# Changes to an antibody Fv against a bacterial DUF4258 domain-containing protein

Target, a bacterial DUF4258 domain-containing protein: MKCSQYFLSTRQRPDRQAIALEWIEEVVDHPEHRLHQSDGRLRLWARVPQAEGRWLRVVLLEDGETVHNAFFDRSFRP

Starting Fv, numbered sequentially along each chain: VH: QVQLQQSGAELVRPGTSVKMSCKAAGYRFTHHPVGWIKQRPGHGLEWIGDILSLFDVINYNEKFKVKATLTADTSSVTAYMQLSSLTSEDSAIYYCTRGNPAVGGYWGQGTLVTVSA VL: DIVMTQSPSSLAMSVGQKVTLSCKSSQSLFFSSDQRKYLAWYQQKPGQSPKMLVYFASTRESGVPDRFIGSGSGTDFTLTISSVQAEDLADYFCQQGYSSPYTFGAGTKLELK

Modelled complex:
Amino acid sequence: MKCSQYFLSTRQRPDRQAIALEWIEEVVDHPEHRLHQSDGRLRLWARVPQAEGRWLRVVLLEDGETVHNAFFDRSFRP
Amino acid sequence: QVQLQQSGAELVRPGTSVKMSCKAAGYRFTHHPVGWIKQRPGHGLEWIGDILSLFDVINYNEKFKVKATLTADTSSVTAYMQLSSLTSEDSAIYYCTRGNPAVGGYWGQGTLVTVSA
Amino acid sequence: DIVMTQSPSSLAMSVGQKVTLSCKSSQSLFFSSDQRKYLAWYQQKPGQSPKMLVYFASTRESGVPDRFIGSGSGTDFTLTISSVQAEDLADYFCQQGYSSPYTFGAGTKLELK
Repeated sequence: MKCSQYFLSTRQRPDRQAIALEWIEEVVDHPEHRLHQSDGRLRLWARVPQAEGRWLRVVLLEDGETVHNAFFDRSFRP
Repeated sequence: QVQLQQSGAELVRPGTSVKMSCKAAGYRFTHHPVGWIKQRPGHGLEWIGDILSLFDVINYNEKFKVKATLTADTSSVTAYMQLSSLTSEDSAIYYCTRGNPAVGGYWGQGTLVTVSA
Repeated sequence: DIVMTQSPSSLAMSVGQKVTLSCKSSQSLFFSSDQRKYLAWYQQKPGQSPKMLVYFASTRESGVPDRFIGSGSGTDFTLTISSVQAEDLADYFCQQGYSSPYTFGAGTKLELK
């Protein structure tokens, strides 16, 4: 799994450290929803059973494989 | 089952170095930081730092940045901590942990280091 | 660094009594983005590694008895043991998980009268 410098920087936040890297990989490998951004990035979502079924958003860079951001998306409504 | 197996007790002289190990099992080693904690009798617990080998990221408590060196070997599924320029203040039990405080803790059994002239 | 202050330093109790342990942080452990309080409680028995009892201030770790109750807000946190058992005689530590370095309190020693 590849990641951006922005991902590494923001992962120092306590709420981001609570997100297991395996959960991020699972969202990347088996997204339940996806959205292409106009800038070429990709938004992926899936529920995380280990986190009370909350929606985890993962943002990939234009290459479709580099993780740029990941967080629980409280505003997401499929 | 998550297990962290630490190396045995060390009796060492002042001014030397010691390197201890923490062998992991039962989880994806690269995906979880290995943290290190110092416990001196009567002095509580101190977080030394952690290492996340998936991205080669090491975070140190500034207090320990010169004293401790953290490394990991993914092929042997083992994290290491080296302590340099030992003094009597380094005599302690050292624990390795899986992950950080936010995500539940798994602790090794500890490595006792005794620095004696 | 966030300073963690525990009180009392030691406490002697009889089995069945209610115990309240205090932990105070030098700054808030509340993270507004996720609404969580980054405070954990540990139990350490002689010759053993610390064992996590509570995380996020009030969430019990799996397998921890219901008599262990974490609570608190902002900078002031408590661990309550509603009816102390003989097996609860140990040292208790708090740790903040808000920002590195992840500092610990000095501990409270719980002893049997």

All structures and outcomes here came from computational prediction, and none was measured in an experiment.

## The heavy-chain loops and the light-chain tyrosines

Step 1 made the change heavy-chain H31→Y in CDR-H1, where histidine lay against target L21, E22 and E25 and hydrogen-bonded to E25. Predicted binding improved, and this became the baseline. Tyrosine kept those contacts and also reached target M1, although heavy-chain F55 and N100 lost some packing. The longer aromatic side chain probably covered more surface while still offering the glutamate a hydrogen-bond donor.

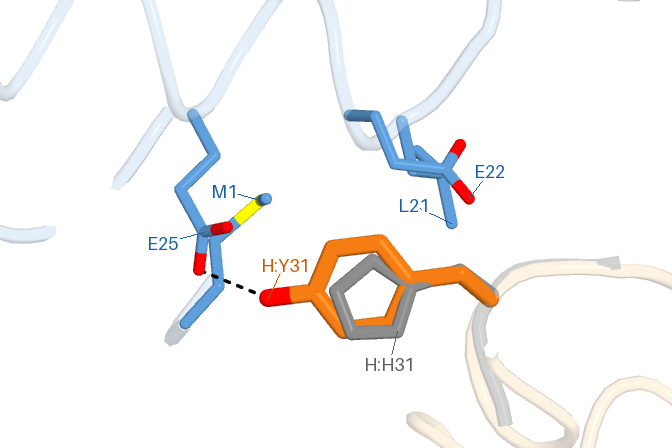
Heavy-chain H31→Y, with the old side chain gray, the new one orange, and target M1, L21, E22 and E25 blue. Throughout, dashed lines are the polar contacts of just the one model drawn; the discussion ignores those that don't recur across predictions.

Step 2 combined heavy-chain L54→E / light-chain Y38→F. The leucine only grazed target M1 and L21, while the tyrosine rested on target P14 and hydrogen-bonded to the D15 backbone. The pair was predicted to weaken binding. The glutamate bonded to the target M1 backbone and met L21, and phenylalanine touched target P14, D15 and A18 without a hydrogen bond. The missing hydroxyl may have mattered, as may the packing lost at heavy-chain Y31, L52 and V57.

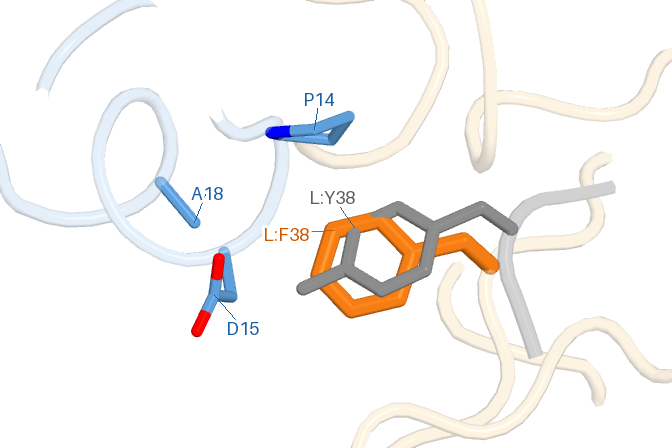
Light-chain Y38→F beside target P14, D15 and A18.

Step 3 introduced heavy-chain N100→P in CDR-H3, replacing an asparagine that hydrogen-bonded to target Q17. It came out ahead in the prediction and was carried forward. Proline lay against target Q17 instead, and the light-chain D34 backbone gained a bond to target R54, while heavy-chain Y31 and V57 lost contact with target M1 and L8, respectively. Proline restricts the backbone, so it may have steadied a useful loop shape.

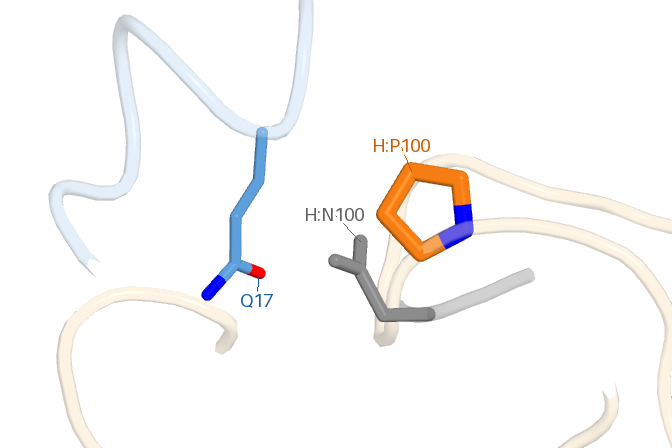
Heavy-chain N100→P beside target Q17.

Step 4 tested light-chain Y38→L / Y98→R. The first tyrosine touched target P14 and bonded to its backbone, and the second just brushed that proline. Predicted binding was greatly reduced, and no reliable arrangement of the complex emerged. Removing both rings and adding a charge may have spoiled the pocket around target P14, though neither change was isolated.

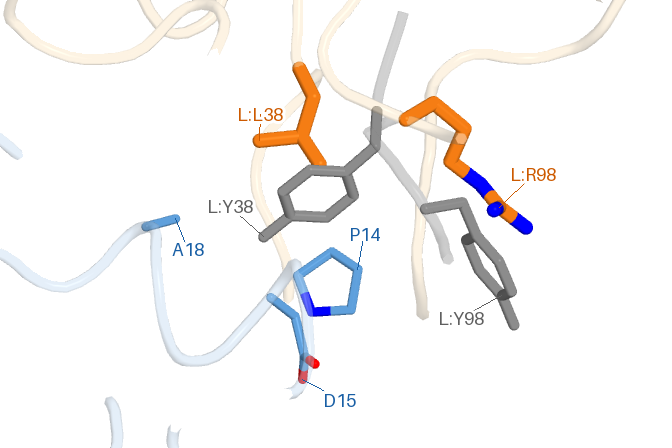
Light-chain Y38→L / Y98→R with target P14, D15 and A18.

## CDR-H1 and CDR-H2

Step 5 was heavy-chain F55→M, at a ring that spanned target M1, C3, F7, L8 and L21. The change was predicted to diminish binding sharply. The Fv could not be placed with confidence, leaving no new contacts to interpret. Methionine is also nonpolar, so hydrophobicity alone was apparently insufficient at this patch.

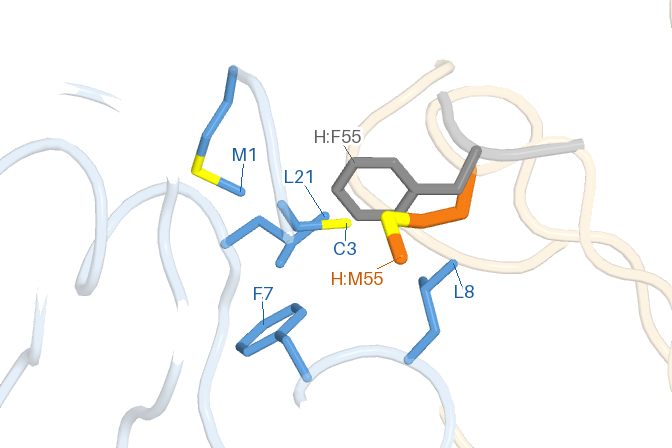
Heavy-chain F55→M laid onto the baseline pose, with target M1, C3, F7, L8 and L21.

Step 6 made heavy-chain R28→Y, where arginine formed a salt bridge with target E25. The variant came out far behind in the prediction and had no dependable pose. Tyrosine cannot supply a positive charge, so loss of the pairing with the glutamate was a plausible cause.

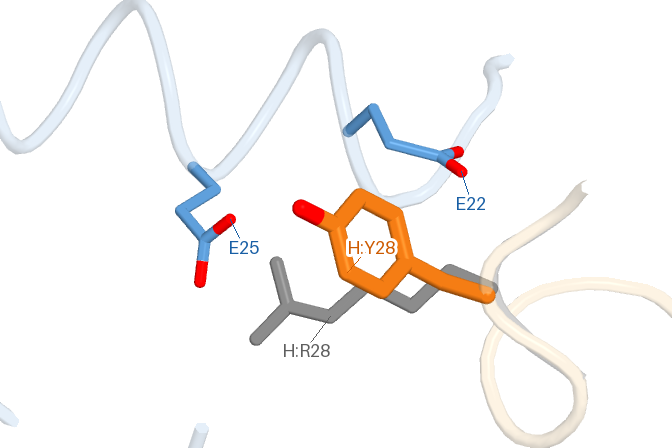
Heavy-chain R28→Y laid onto the baseline pose, near target E22 and E25.

Step 7 tried heavy-chain F55→E, again replacing the ring on target M1, C3, F7, L8 and L21. It was predicted to weaken binding greatly. Of that patch, glutamate retained only L8, and light-chain F31 and S33 lost their contacts with target R13. New contacts between heavy-chain N59 and target Q12 did not make up the difference. A carboxylate is costly to remove from water and probably suited this nonpolar surface poorly.

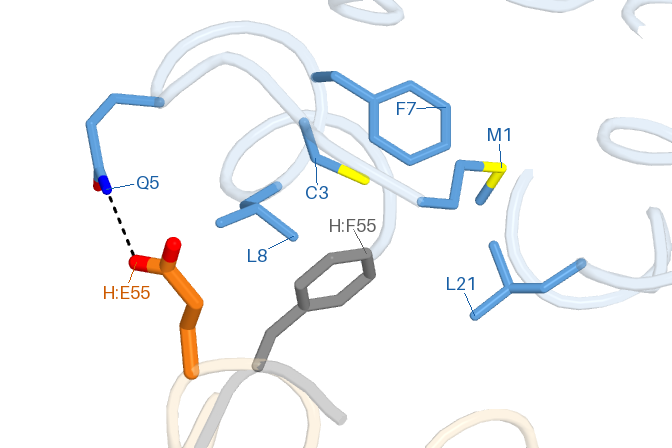
Heavy-chain F55→E with target M1, C3, Q5, F7, L8 and L21.

Step 8 paired heavy-chain R28→T / L54→Y, changing the arginine bridged to target E25 and the leucine skimming target M1 and L21. Predicted binding was reduced. Threonine made only faint contact with target E22, whereas tyrosine bonded to the target M1 backbone and leaned on L21. Several light-chain contacts also shifted. Given step 6, the missing salt bridge was the likelier cause, but the tyrosine's own effect remained unknown.

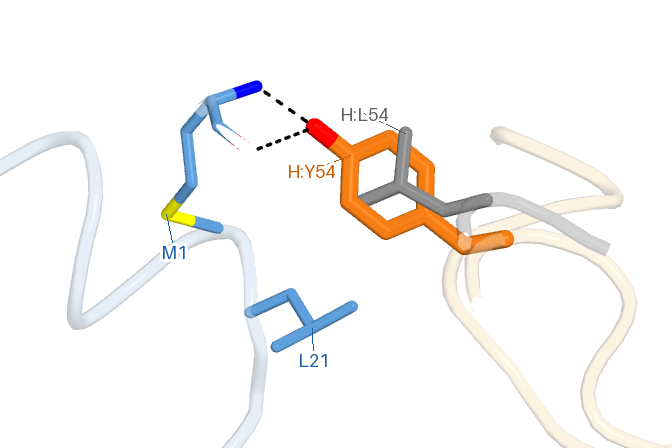
Heavy-chain L54→Y beside target M1 and L21.

Step 9 introduced heavy-chain L52→P at a leucine that, in this baseline, scarcely reached target L21. Predicted binding fell steeply, with no trustworthy model of the complex. So slight a contact did not explain the loss. Proline may have distorted the CDR-H2 backbone that presented heavy-chain F55.

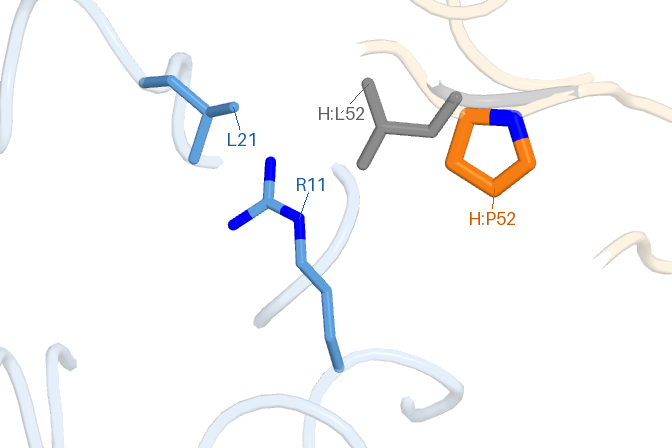
Heavy-chain L52→P laid onto the baseline pose, near target R11 and L21.

## CDR-H3 and the light-chain loops

Step 10 joined heavy-chain P100→V / light-chain S33→D. The proline sat against target Q17, and the serine hydrogen-bonded to target R13 and, through its backbone, R74. The pair was predicted to diminish binding substantially. Valine still touched target Q17, while aspartate formed a salt bridge with target R13 but lay near the negative D15. Light-chain D34 and Y38 lost hydrogen bonds. A looser CDR-H3, charge repulsion or both could have been responsible.

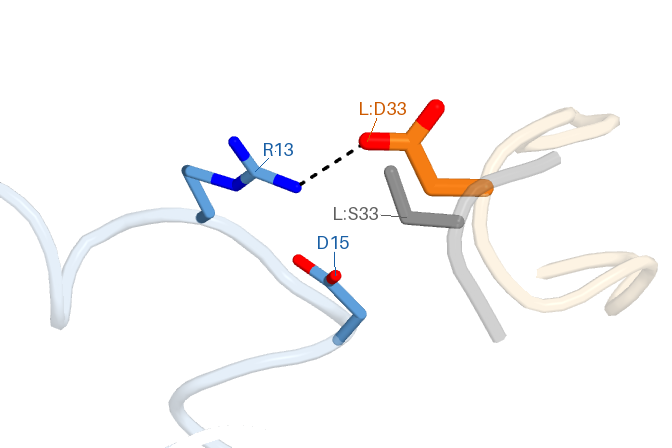
Light-chain S33→D with target R13 and D15.

Step 11 was light-chain D34→L. The aspartate contacted target D15, and its backbone bonded to target R54. This variant finished far behind in the prediction, and its placement was uncertain. Leucine could in principle keep a backbone bond, so the trouble may have been a nonpolar side chain in charged surroundings, or an altered CDR-L1 shape.

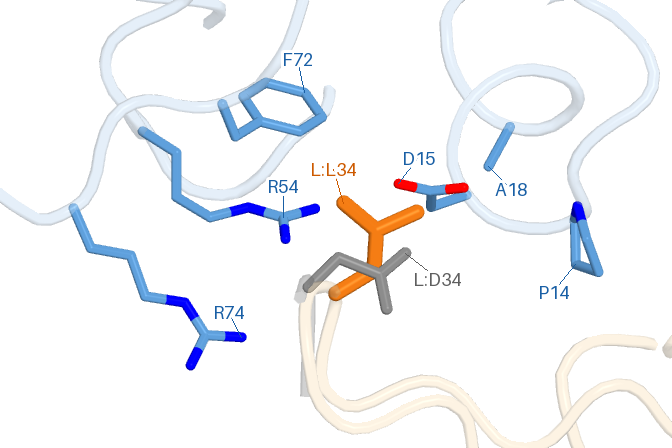
Light-chain D34→L with target P14, D15, A18, R54, F72 and R74.

Step 12 tested light-chain G97→A / Y98→I in CDR-L3, where both residues lightly brushed target P14. Predicted binding was essentially unchanged, and the baseline stayed. Both replacements remained marginal to that proline, although CDR-L1 lost polar contacts with target E52, R54 and R74. These peripheral contacts seemed to contribute little.

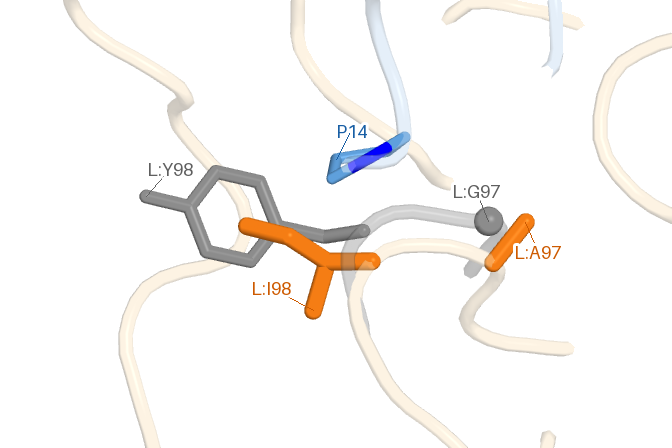
Light-chain G97→A / Y98→I near target P14.

Step 13 combined heavy-chain G105→F / light-chain F31→M. The glycine had no consistent target contact, and the light-chain ring covered target R13, P14 and D15. The pair was predicted to strengthen binding and became the baseline. Methionine kept target P14 and D15, while the new phenylalanine still made no steady contact. Heavy-chain A102 gained packing with target P14 and a bond from its backbone to target Q17, and heavy-chain Y31 regained target M1. CDR-L1 gave up bonds to target R13, R54 and R74. CDR-H3 may have settled closer, but neither change could be credited alone.

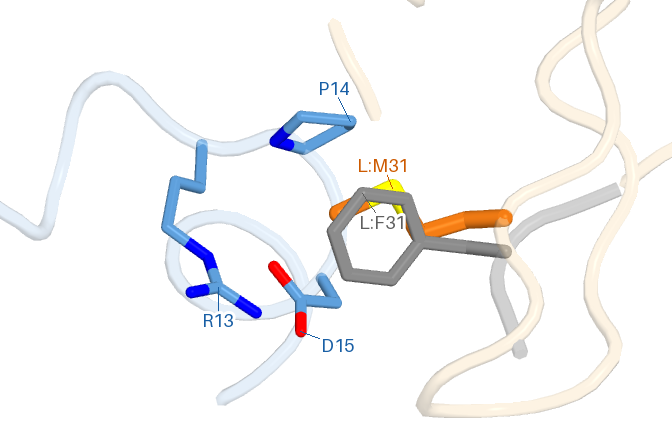
Light-chain F31→M beside target R13, P14 and D15.

Step 14 made heavy-chain P101→D, at a proline in glancing contact with target Q17. Predicted binding was much reduced. Aspartate hardly reached target Q17 and A18. Heavy-chain P100 lost its packing against target Q17, and heavy-chain A102 lost the contacts gained in step 13, though it picked up target A18. The proline had probably helped by positioning its neighbours.

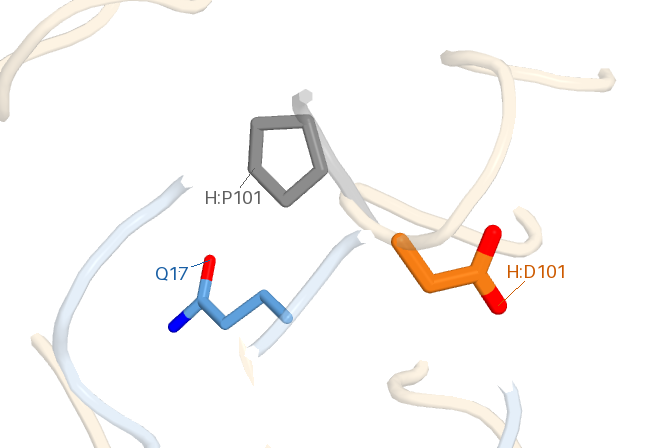
Heavy-chain P101→D near target Q17, with the old binder laid onto the new pose.

Step 15 tried light-chain S33→D alone, with the serine now hydrogen-bonded to target D15. The variant came out about level in the prediction and was not kept. Aspartate again bridged to target R13 while sitting near D15, so attraction and repulsion may have cancelled. This pointed toward heavy-chain P100→V as the problem in step 10, although the baselines differed.

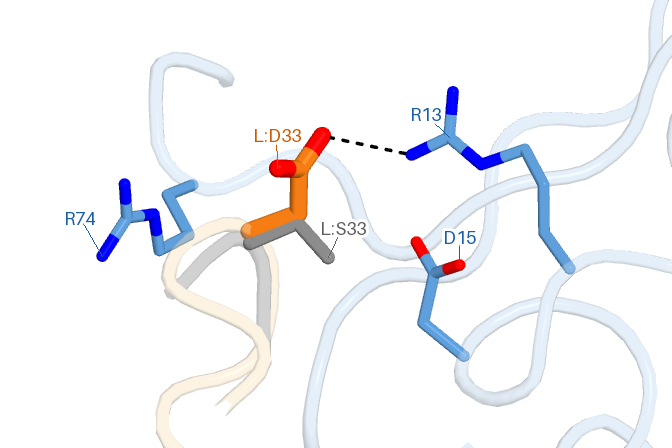
Light-chain S33→D with target R13, D15 and R74.

## Contacts along the target's N-terminal region

Step 16 introduced heavy-chain F55→Q, where the ring still covered target M1, C3, F7, L8 and L21. Predicted binding was about the same, and the baseline kept phenylalanine. Glutamine packed only against target C3 and L8 but added a hydrogen bond to the C3 backbone. That bond may have offset the lost packing. The neutral amide can donate a hydrogen bond, unlike the methionine and glutamate side chains tried on an earlier baseline.

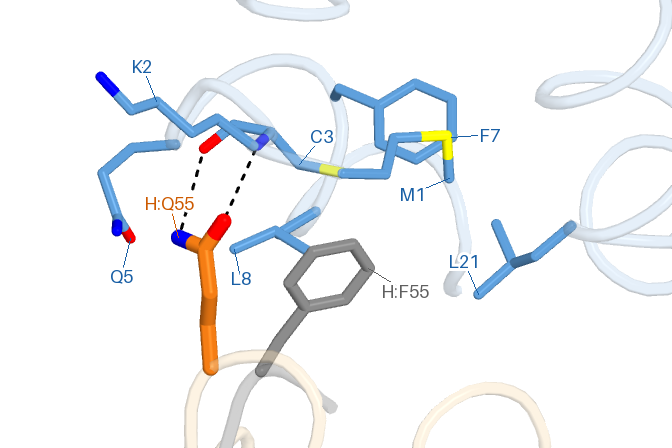
Heavy-chain F55→Q with target residues including M1, C3, F7, L8 and L21.

Step 17 paired heavy-chain A102→P / light-chain Q35→G. The alanine touched target P14 and Q17 and bonded to Q17 through its backbone, while the glutamine had no lasting contact. The changes were predicted to weaken binding severely. Proline made no steady contact, heavy-chain V103 left target A18, and glycine merely grazed target R74. Proline lacks a backbone NH and may have disrupted the fit at target Q17, though the glycine could also have contributed.

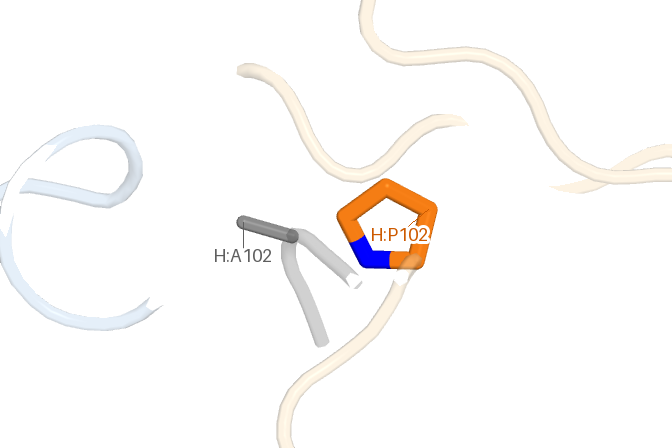
Heavy-chain A102→P, with the old binder laid onto the new pose and no target residue close enough to draw.

Step 18 tested heavy-chain Y31→D / H32→N. The tyrosine lay across target M1, L21, E22 and E25 and bonded to E25, and the histidine touched and bonded to target E22. The pair came out far behind in the prediction. Aspartate kept only the target L21 contact and sat near the like charges of E22 and E25, while asparagine had no stable contact. Repulsion and lost hydrogen bonds probably acted together.

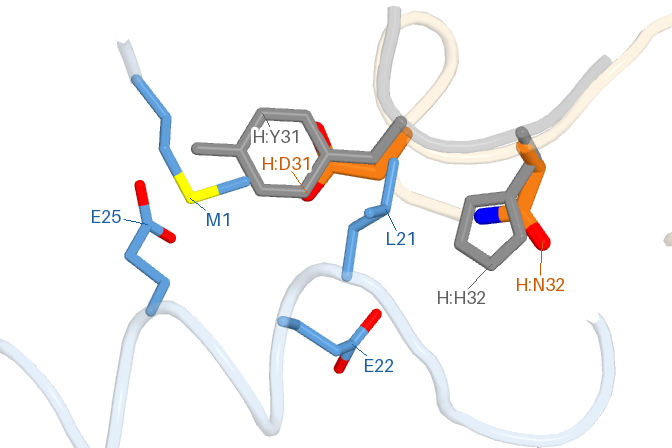
Heavy-chain Y31→D / H32→N with target M1, L21, E22 and E25.

## The whole interface

The best design was the baseline from step 13, carrying heavy-chain H31→Y / N100→P / G105→F and light-chain F31→M. Its predicted binding was greatly improved over the start, and its interface was modelled with confidence.

Final Fv: VH: QVQLQQSGAELVRPGTSVKMSCKAAGYRFTYHPVGWIKQRPGHGLEWIGDILSLFDVINYNEKFKVKATLTADTSSVTAYMQLSSLTSEDSAIYYCTRGPPAVGFYWGQGTLVTVSA VL: DIVMTQSPSSLAMSVGQKVTLSCKSSQSLFMSSDQRKYLAWYQQKPGQSPKMLVYFASTRESGVPDRFIGSGSGTDFTLTISSVQAEDLADYFCQQGYSSPYTFGAGTKLELK

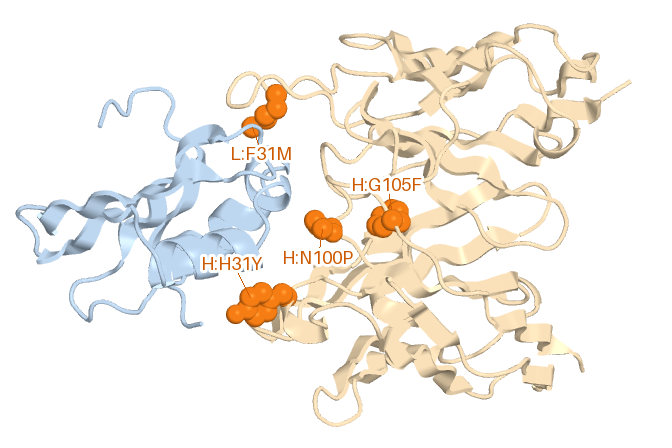
The final complex, with the target pale blue, the binder pale orange and side chains that differ from the start as orange spheres.

At target E22 and E25, the predictions favored positive charge and hydrogen-bond donors, supplied by heavy-chain R28, Y31 and H32. On the nonpolar patch of target M1, C3, F7, L8 and L21, they favored phenylalanine at heavy-chain position 55, with a backbone-bonding glutamine about equal. Around target P14, Q17 and A18, they favored a heavy-chain loop of P100, P101, a small A102 with its backbone free to bond, and nonpolar V103. Light-chain M31, D34 and Y38 covered target P14 and D15, with the methionine supported only together with heavy-chain F105.

The predictions argued against methionine or glutamate at heavy-chain position 55, proline at 52, aspartate at 101, loss of the arginine at 28, and leucine at light-chain position 34. On the weaker evidence of paired changes, they also disfavored an acidic residue facing the target's glutamates, valine at heavy-chain position 100, proline at 102, and replacement of light-chain Y38.